Mutating an antibody Fv against a protein from plasmid pRGI01210

The target is a protein, or possibly one domain of a protein, encoded by plasmid pRGI01210 from an uncultured bacterium. All structures and binding effects here are predicted by computation, and none is measured.

Target sequence: MISIESIESRASKLIERVLSNRDPEDHRLVFLQWATSLEILLFDEGGEKGRAAALRVQDRIQHARAKMLEA

Starting Fv: VH: QVQLVESGGGVVQPGRSLRLSCAASGFTLSYSAIHWVRQAPGKGLEWVAVMMSGSGIIDYVDSVKGRFTISRDNSKNTLYLQMNRLRAEDTAVYYCARNSVKVIEDDDYFFFPVMDVWGQGTTVTVSS VL: DIQMTQSPSSLSASVGDRVTITCRASQGILKNLGWYQQKPGKAPKRLIYAASRLLSGVPSRFSGSGSGTEFTLTISSVQPEDFVTYYCLQALNYRLTFGGGTKVEIK

Backbone model:
Amino acid sequence: MISIESIESRASKLIERVLSNRDPEDHRLVFLQWATSLEILLFDEGGEKGRAAALRVQDRIQHARAKMLEA
Amino acid sequence: QVQLVESGGGVVQPGRSLRLSCAASGFTLSYSAIHWVRQAPGKGLEWVAVMMSGSGIIDYVDSVKGRFTISRDNSKNTLYLQMNRLRAEDTAVYYCARNSVKVIEDDDYFFFPVMDVWGQGTTVTVSS
Amino acid sequence: DIQMTQSPSSLSASVGDRVTITCRASQGILKNLGWYQQKPGKAPKRLIYAASRLLSGVPSRFSGSGSGTEFTLTISSVQPEDFVTYYCLQALNYRLTFGGGTKVEIK
């Protein structure tokens, strides 16, 4: 099983890539989808610490999605 | 002990509405992604809609956009599919399915949906 | 949307035969392909994820291969319980698409 830190780090990289705005919109939507999959994994596998990490990831996904919609 | 149970199917005339329910037990629905999938009599599986936790993504197959609305009541741990302006081609068994995620332990970003929990289905028949 | 072309739509086999089912994606999907089995009157059951990885409890006679646009499900020696319908599923994105299905029938 991948550690909670590794899962959150992977989600962060995807979110940062979305926020950098260097990829086409359809690719950035897929990156958000992948980050959401990692959020779900943190909820399912991580216990209390995973839940906290998942909520941090969720907030960042919401922020990144909002930034995409401003364009 | 993880379960999804659909309800709300029935026989209705074209142009009418139905609301399907997908009740979850053994896990928190709002932390998960849930799909609706349908199967017309004697036909294959067709994806209908998704509500994803955290991303704010709700999406639909084109044939139902503007007619179907997915929603969730977290206090009842239940997902809904409101189906308006029903057509004969909407006749099907409707399943809800939980999208679980598997990760391969290498350097790739591969996140693989496994629809690991399915309900038993609820039947919608649209006929004159 | 990504279209999945599954072939054949049906096939006949005898117990013990090797059965091969293929799916082709209209665009590259890496290894984001699953295989599902459905018995009459039941919800689909998961067999394979990530093109080639068997889920726990799935018999080893099932195997999957492929990447990109071309994928296969193989049953090395078909058993009586395997004469049911199989679907591939692409899941690169939220808008999941299934292949048309393959009904495996006893000869």

Residues are numbered sequentially along each chain, not by an antibody convention. The starting Fv sits on a mostly helical surface. In CDR-H1, heavy Y31 rests on target F43. In CDR-H2, heavy M52 and S55 lie against target T36, and the heavy G54 backbone hydrogen-bonds to target Q62. In CDR-H3, heavy V101 meets target S37, heavy V103 meets target I2 and L41, heavy F111 covers target W34, S37 and L38, and heavy E105 hydrogen-bonds to the backbone of target M1. Light Y94, in CDR-L3, packs against target Q33 and bonds to it through its backbone. Each design is built on, and compared with, the best so far, called the incumbent.

Design 1. The mutations are heavy Y31→W and heavy S55→A, at residues touching target F43 and T36 respectively. The variant is predicted to associate far more readily than the starting Fv and becomes the incumbent, with both mutations carried forward. Heavy W31 keeps target F43 and adds E39, A54, L55 and Q58. Heavy A55 lies against target I61 and Q62, and heavy I57 picks up target I61 and R65. The broader indole probably buries more surface, while alanine offers a nonpolar face to target I61, but the credit cannot be divided between them.

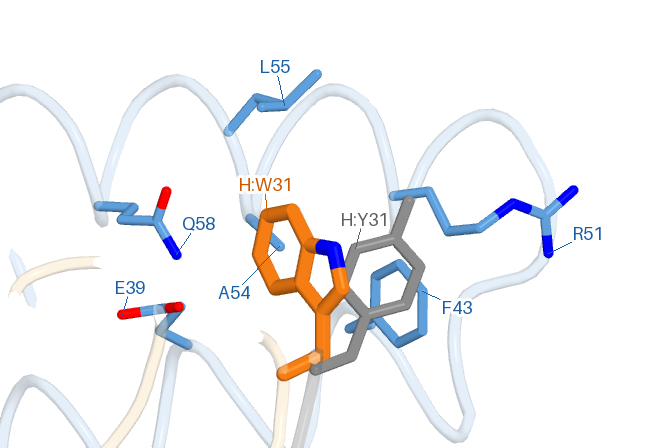
Heavy Y31→W near target E39, F43, A54, L55 and Q58, with the old side chain gray, the new one orange and target residues blue. Each close-up shows one of several predicted models, with close polar atoms joined by dashes; the text counts only contacts that most of the models share.

Design 2. Heavy F111→Y adds a hydroxyl to the ring covering target W34, S37 and L38. Predicted affinity is essentially unaltered, and the incumbent stays. Tyrosine covers the same residues, so the ring seems to do the work, with the hydroxyl tolerated but adding little.

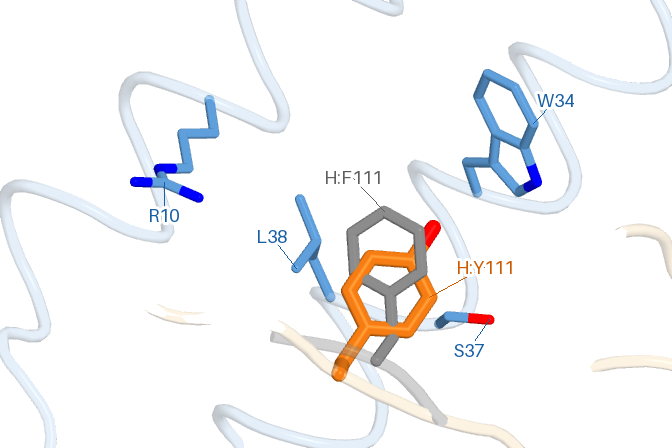
Heavy F111→Y with target R10, W34, S37 and L38.

Design 3. Heavy A33→V enlarges a CDR-H1 residue that only grazes target I40. The computed verdict is destabilizing for binding, and alanine stays. Valine does pack against target I40, so the contacts do not explain the loss. A branched side chain may crowd the base of the loop.

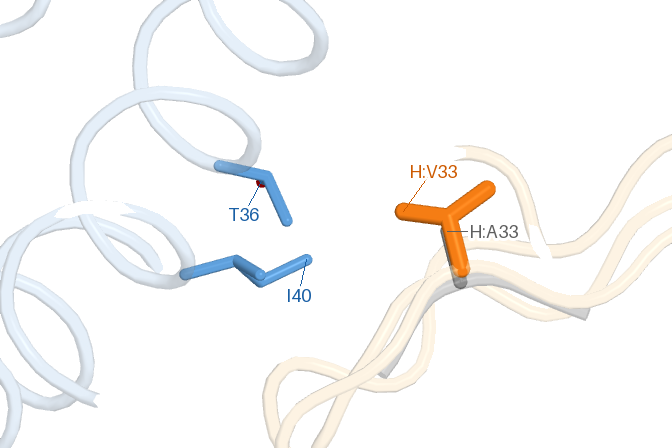
Heavy A33→V with target T36 and I40.

Design 4. Heavy M52→Y replaces a methionine lying across target Q33 and T36. The modelled interaction loses much strength against the incumbent, which stands. Tyrosine keeps target T36 but gives up Q33, and heavy I57 comes away from target I61. A rigid ring probably cannot follow the helix surface as flexible methionine does, and may displace CDR-H2.

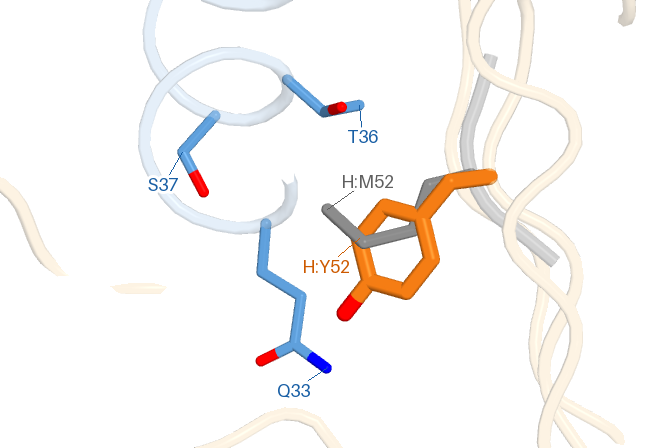
Heavy M52→Y with target Q33, T36 and S37.

Design 5. Heavy S32→R is paired with heavy S53→T. The first serine brushes target I40, and the second hydrogen-bonds to target E39. With these mutations the complex is predicted to form less readily, and neither is kept. Yet heavy R32 makes a salt bridge with target D44, heavy T53 retains the hydrogen bond while packing on target T36, E39 and I40, and heavy V101 reaches target I40. These gains leave the loss unexplained. Extra bulk or the cost of desolvating arginine could outweigh them.

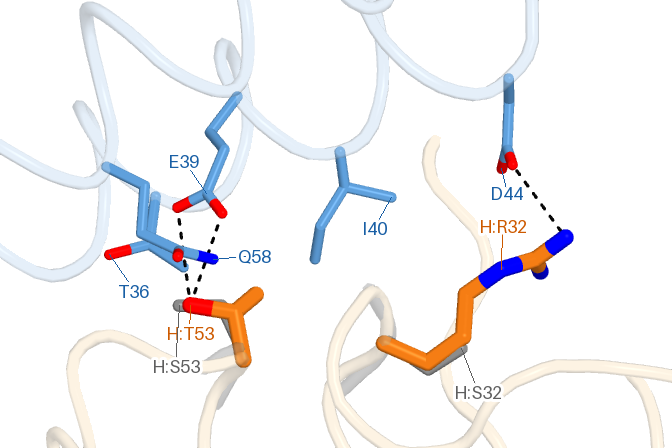
Heavy S32→R and heavy S53→T with target T36, E39, I40 and D44.

Design 6. Heavy A55→Y comes with heavy V103→D. The alanine sits against target I61 and Q62, and the valine against target L41. The pair seems to diminish predicted affinity sharply and is dropped. The variant has no reliable placement on the target, so its contacts cannot be read. Tyrosine may be too large for the alanine's space, and aspartate would put a charge against a leucine. Either could be responsible.

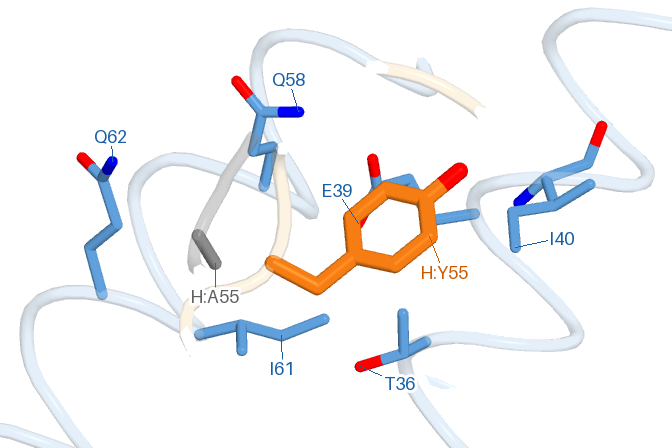
Heavy A55→Y, overlaid on the earlier design's pose, with target Q58, I61 and Q62.

Design 7. Heavy S32→I puts a branched hydrocarbon where serine skims target I40. This variant is expected to associate far less readily than the incumbent, so serine remains. No dependable binding geometry emerges. Although isoleucine looks a natural partner for target I40, the position may have little room, and crowding could disturb heavy W31 next door.

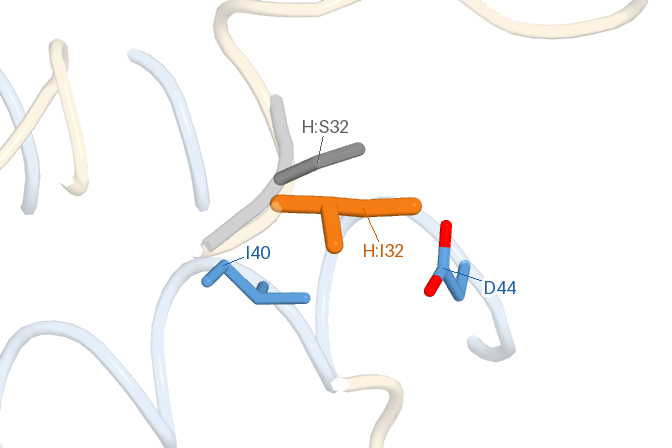
Heavy S32→I, overlaid on the earlier design's pose, with target I40 and D44.

Design 8. The mutations are heavy A33→S, at the fringe of target I40, and heavy I58→L, at a CDR-H2 residue with no lasting target contact. Predicted affinity is severely compromised, and the incumbent holds. Serine still only grazes target I40 and leucine stays off the target, but heavy I57 loses target I61. The effect is probably indirect, through the shape of the loops, and cannot be assigned to either mutation.

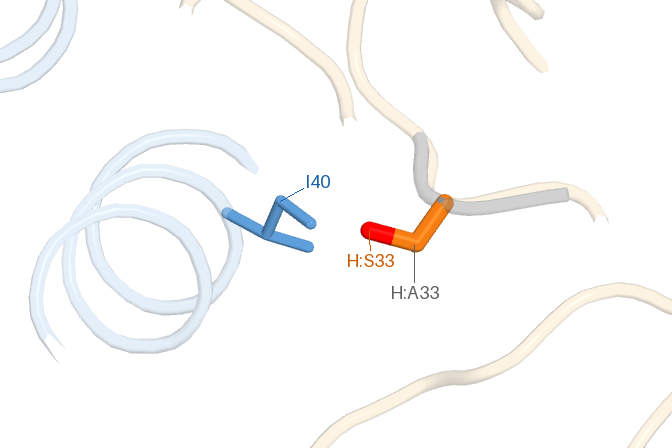
Heavy A33→S with target I40.

Design 9. Heavy V103→L lengthens the CDR-H3 side chain that rests on target L41 in the incumbent. The computed verdict is stabilizing for binding, and this design becomes the incumbent, carrying leucine along with heavy W31 and A55. Heavy L103 spans target I2 and L41, and heavy V101 gains target I40. The longer reach probably fills this hydrophobic patch better and seats the loop more closely.

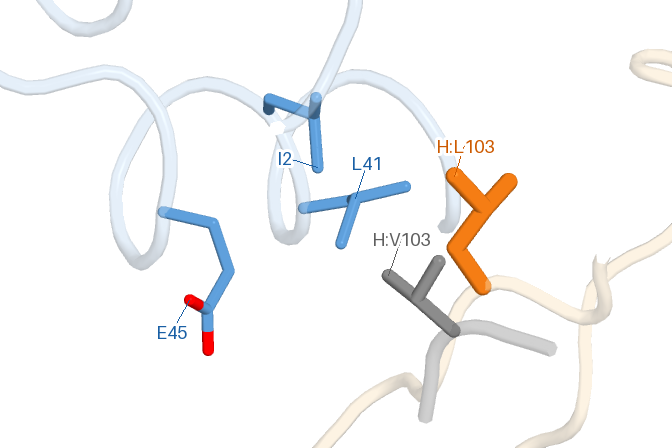
Heavy V103→L with target I2, L41 and E45.

Design 10. Heavy S53→L is combined with heavy V101→D. The serine bonds to target E39, and the valine packs on target S37, I40 and L41. The interaction is predicted to be far weaker than the incumbent's, and both mutations are discarded. The Fv finds no convincing position on the target. Leucine cannot supply the serine's hydrogen bond, and aspartate would bring charge into a largely nonpolar contact, so both are plausible causes.

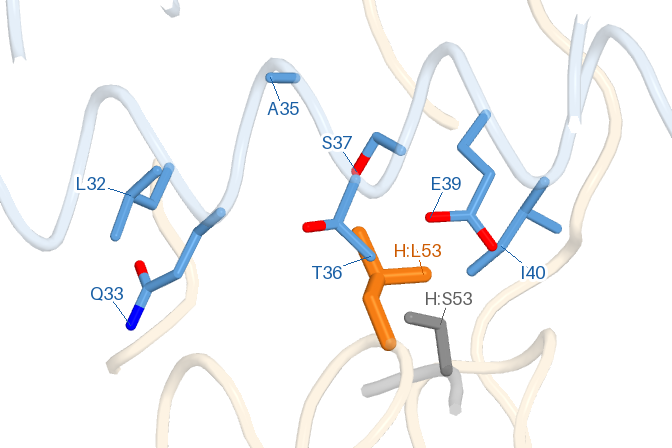
Heavy S53→L, overlaid on the earlier design's pose, with target T36, E39 and I40.

Design 11. Heavy S53→D alone changes the hydrogen-bond partner of target E39. The modelled complex forms far less readily, and the incumbent is unchanged. The binding pose is too uncertain to interpret. The likely problem is that a hydrogen-bond donor becomes a carboxylate, which would repel the target's glutamate.

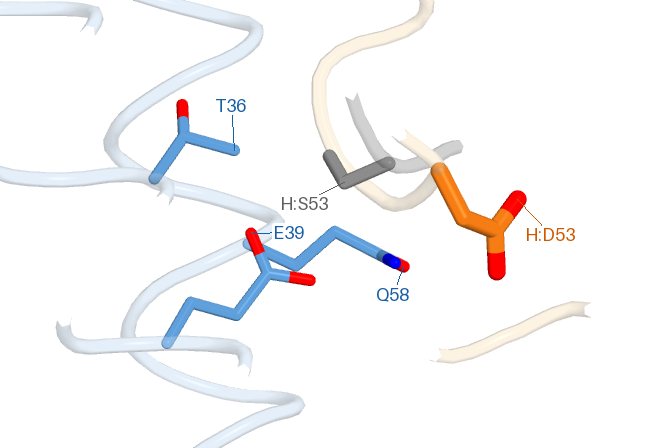
Heavy S53→D with target T36, E39 and Q58.

Design 12. Heavy A55→G removes the methyl group that meets target I61 and Q62. The mutation appears to diminish computed affinity greatly, so alanine is retained. No trustworthy arrangement of the complex results. Glycine probably both forfeits the packing and loosens CDR-H2. Together with the tyrosine of design 6, this suggests a site suited to a small side chain.

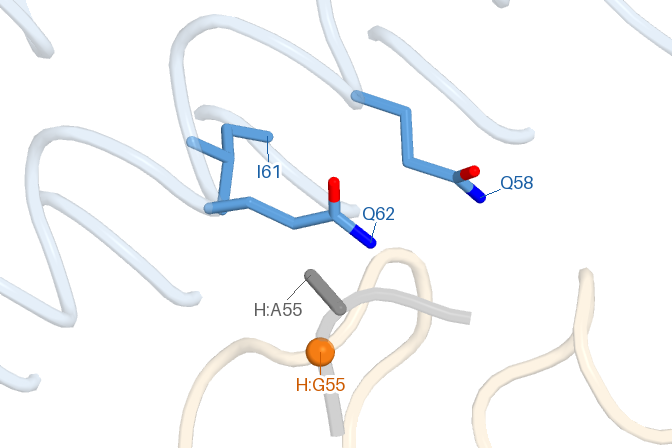
Heavy A55→G, overlaid on the earlier design's pose, with target Q58, I61 and Q62.

Design 13. Light Y94→F removes the hydroxyl from a residue that packs on target Q33 and S37 and hydrogen-bonds to S37. The variant is predicted to associate less readily than the incumbent, and tyrosine stays. Phenylalanine keeps only target Q33. Heavy F110 gains contact with target I7, R10 and L38, but this apparently does not make up for the lost bond and packing at target S37.

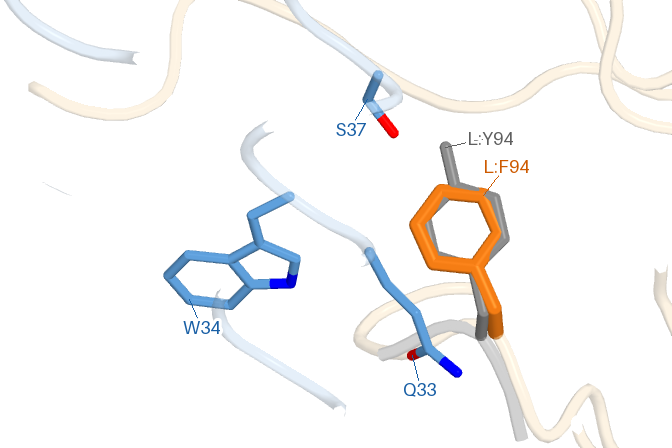
Light Y94→F with target Q33, W34 and S37.

Design 14. Heavy S53→E places a longer, acidic side chain where serine bonds to target E39. Expected affinity is heavily compromised, and the mutation is set aside. As with aspartate, the complex has no well-defined pose. The extra methylene presumably fails to relieve the repulsion from target E39, and it adds bulk.

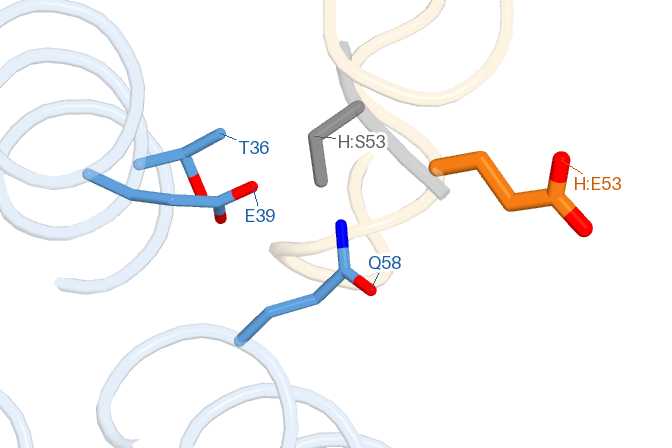
Heavy S53→E, overlaid on the earlier design's pose, with target T36, E39 and Q58.

Design 15. Heavy A33→L accompanies light L92→N. The alanine lightly touches target I40, and the light L92 backbone hydrogen-bonds to target W34. The computed verdict is strongly destabilizing for binding, and the incumbent remains. Heavy L33 and S53 now pack on target I40, but light N92 only grazes target W34. Heavy A55 also loses target Q62, and heavy I57 loses target I61 and R65. Bulk at heavy 33 may tilt CDR-H2 away, though the light-chain mutation could contribute as well.

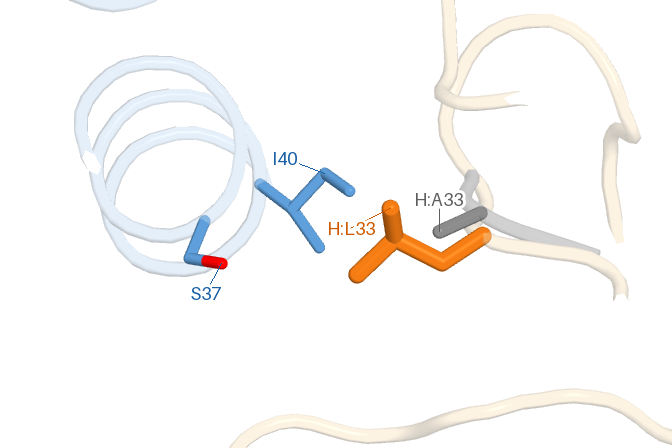
Heavy A33→L with target S37 and I40.

Design 16. The mutations are heavy S32→P, beside target I40, and heavy S53→V, at the partner of target E39. The modelled interaction loses a great deal of strength against the incumbent, and neither is adopted. No credible docking geometry is found. Proline may distort the CDR-H1 backbone, and valine has threonine's shape without the hydroxyl that kept the bond in design 5. Their effects cannot be separated.

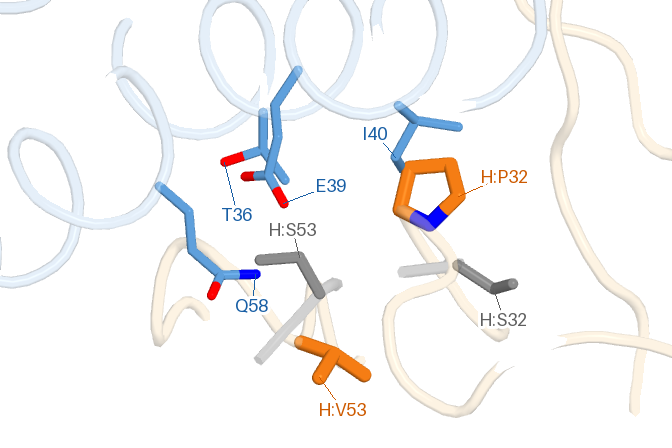
Heavy S32→P and heavy S53→V, overlaid on the earlier design's pose, with target T36, E39, I40 and Q58.

The best overall is design 9, carrying heavy Y31→W, S55→A and V103→L. It is predicted to bind far better than the starting Fv, and its interface is modelled with confidence.

Final Fv: VH: QVQLVESGGGVVQPGRSLRLSCAASGFTLSWSAIHWVRQAPGKGLEWVAVMMSGAGIIDYVDSVKGRFTISRDNSKNTLYLQMNRLRAEDTAVYYCARNSVKLIEDDDYFFFPVMDVWGQGTTVTVSS VL: DIQMTQSPSSLSASVGDRVTITCRASQGILKNLGWYQQKPGKAPKRLIYAASRLLSGVPSRFSGSGSGTEFTLTISSVQPEDFVTYYCLQALNYRLTFGGGTKVEIK

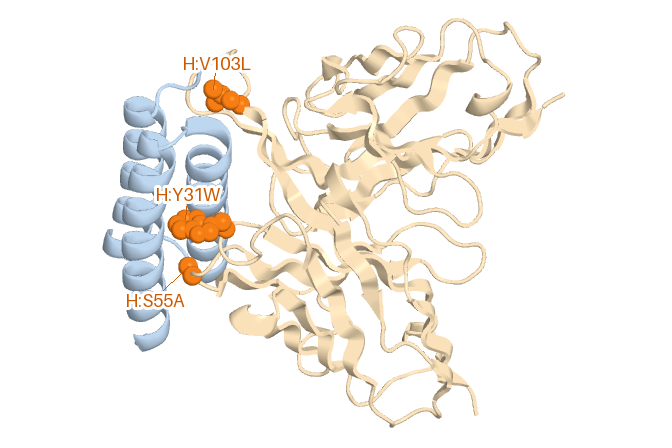
The whole final complex, with the target pale blue, the Fv pale orange and the side chains that differ from the start as orange spheres.

Against this target, the predictions favor close nonpolar packing supported by well-placed hydroxyls. They favor tryptophan at heavy 31, against target F43 and its neighbors, together with alanine at heavy 55, against target I61 and Q62. Heavy I57 extends that contact to target R65, and flexible methionine suits heavy 52, across target Q33 and T36. The hydrophobic patch of target I2, I40 and L41 takes aliphatic side chains, valine at heavy 101 and leucine at heavy 103. Phenylalanine and tyrosine serve about equally at heavy 111, over target W34 and L38. The favored hydroxyls are serine at heavy 53, for target E39, and tyrosine at light 94, for target S37.

The predictions disfavor acids facing target E39, glycine at heavy 55, tyrosine at heavy 52 and larger residues at heavy 32 or 33. Aspartate on the hydrophobic patch and bulk at heavy 55 also look unfavorable, though each is tested only alongside another mutation. An added contact, even a salt bridge, does not by itself mean better predicted binding.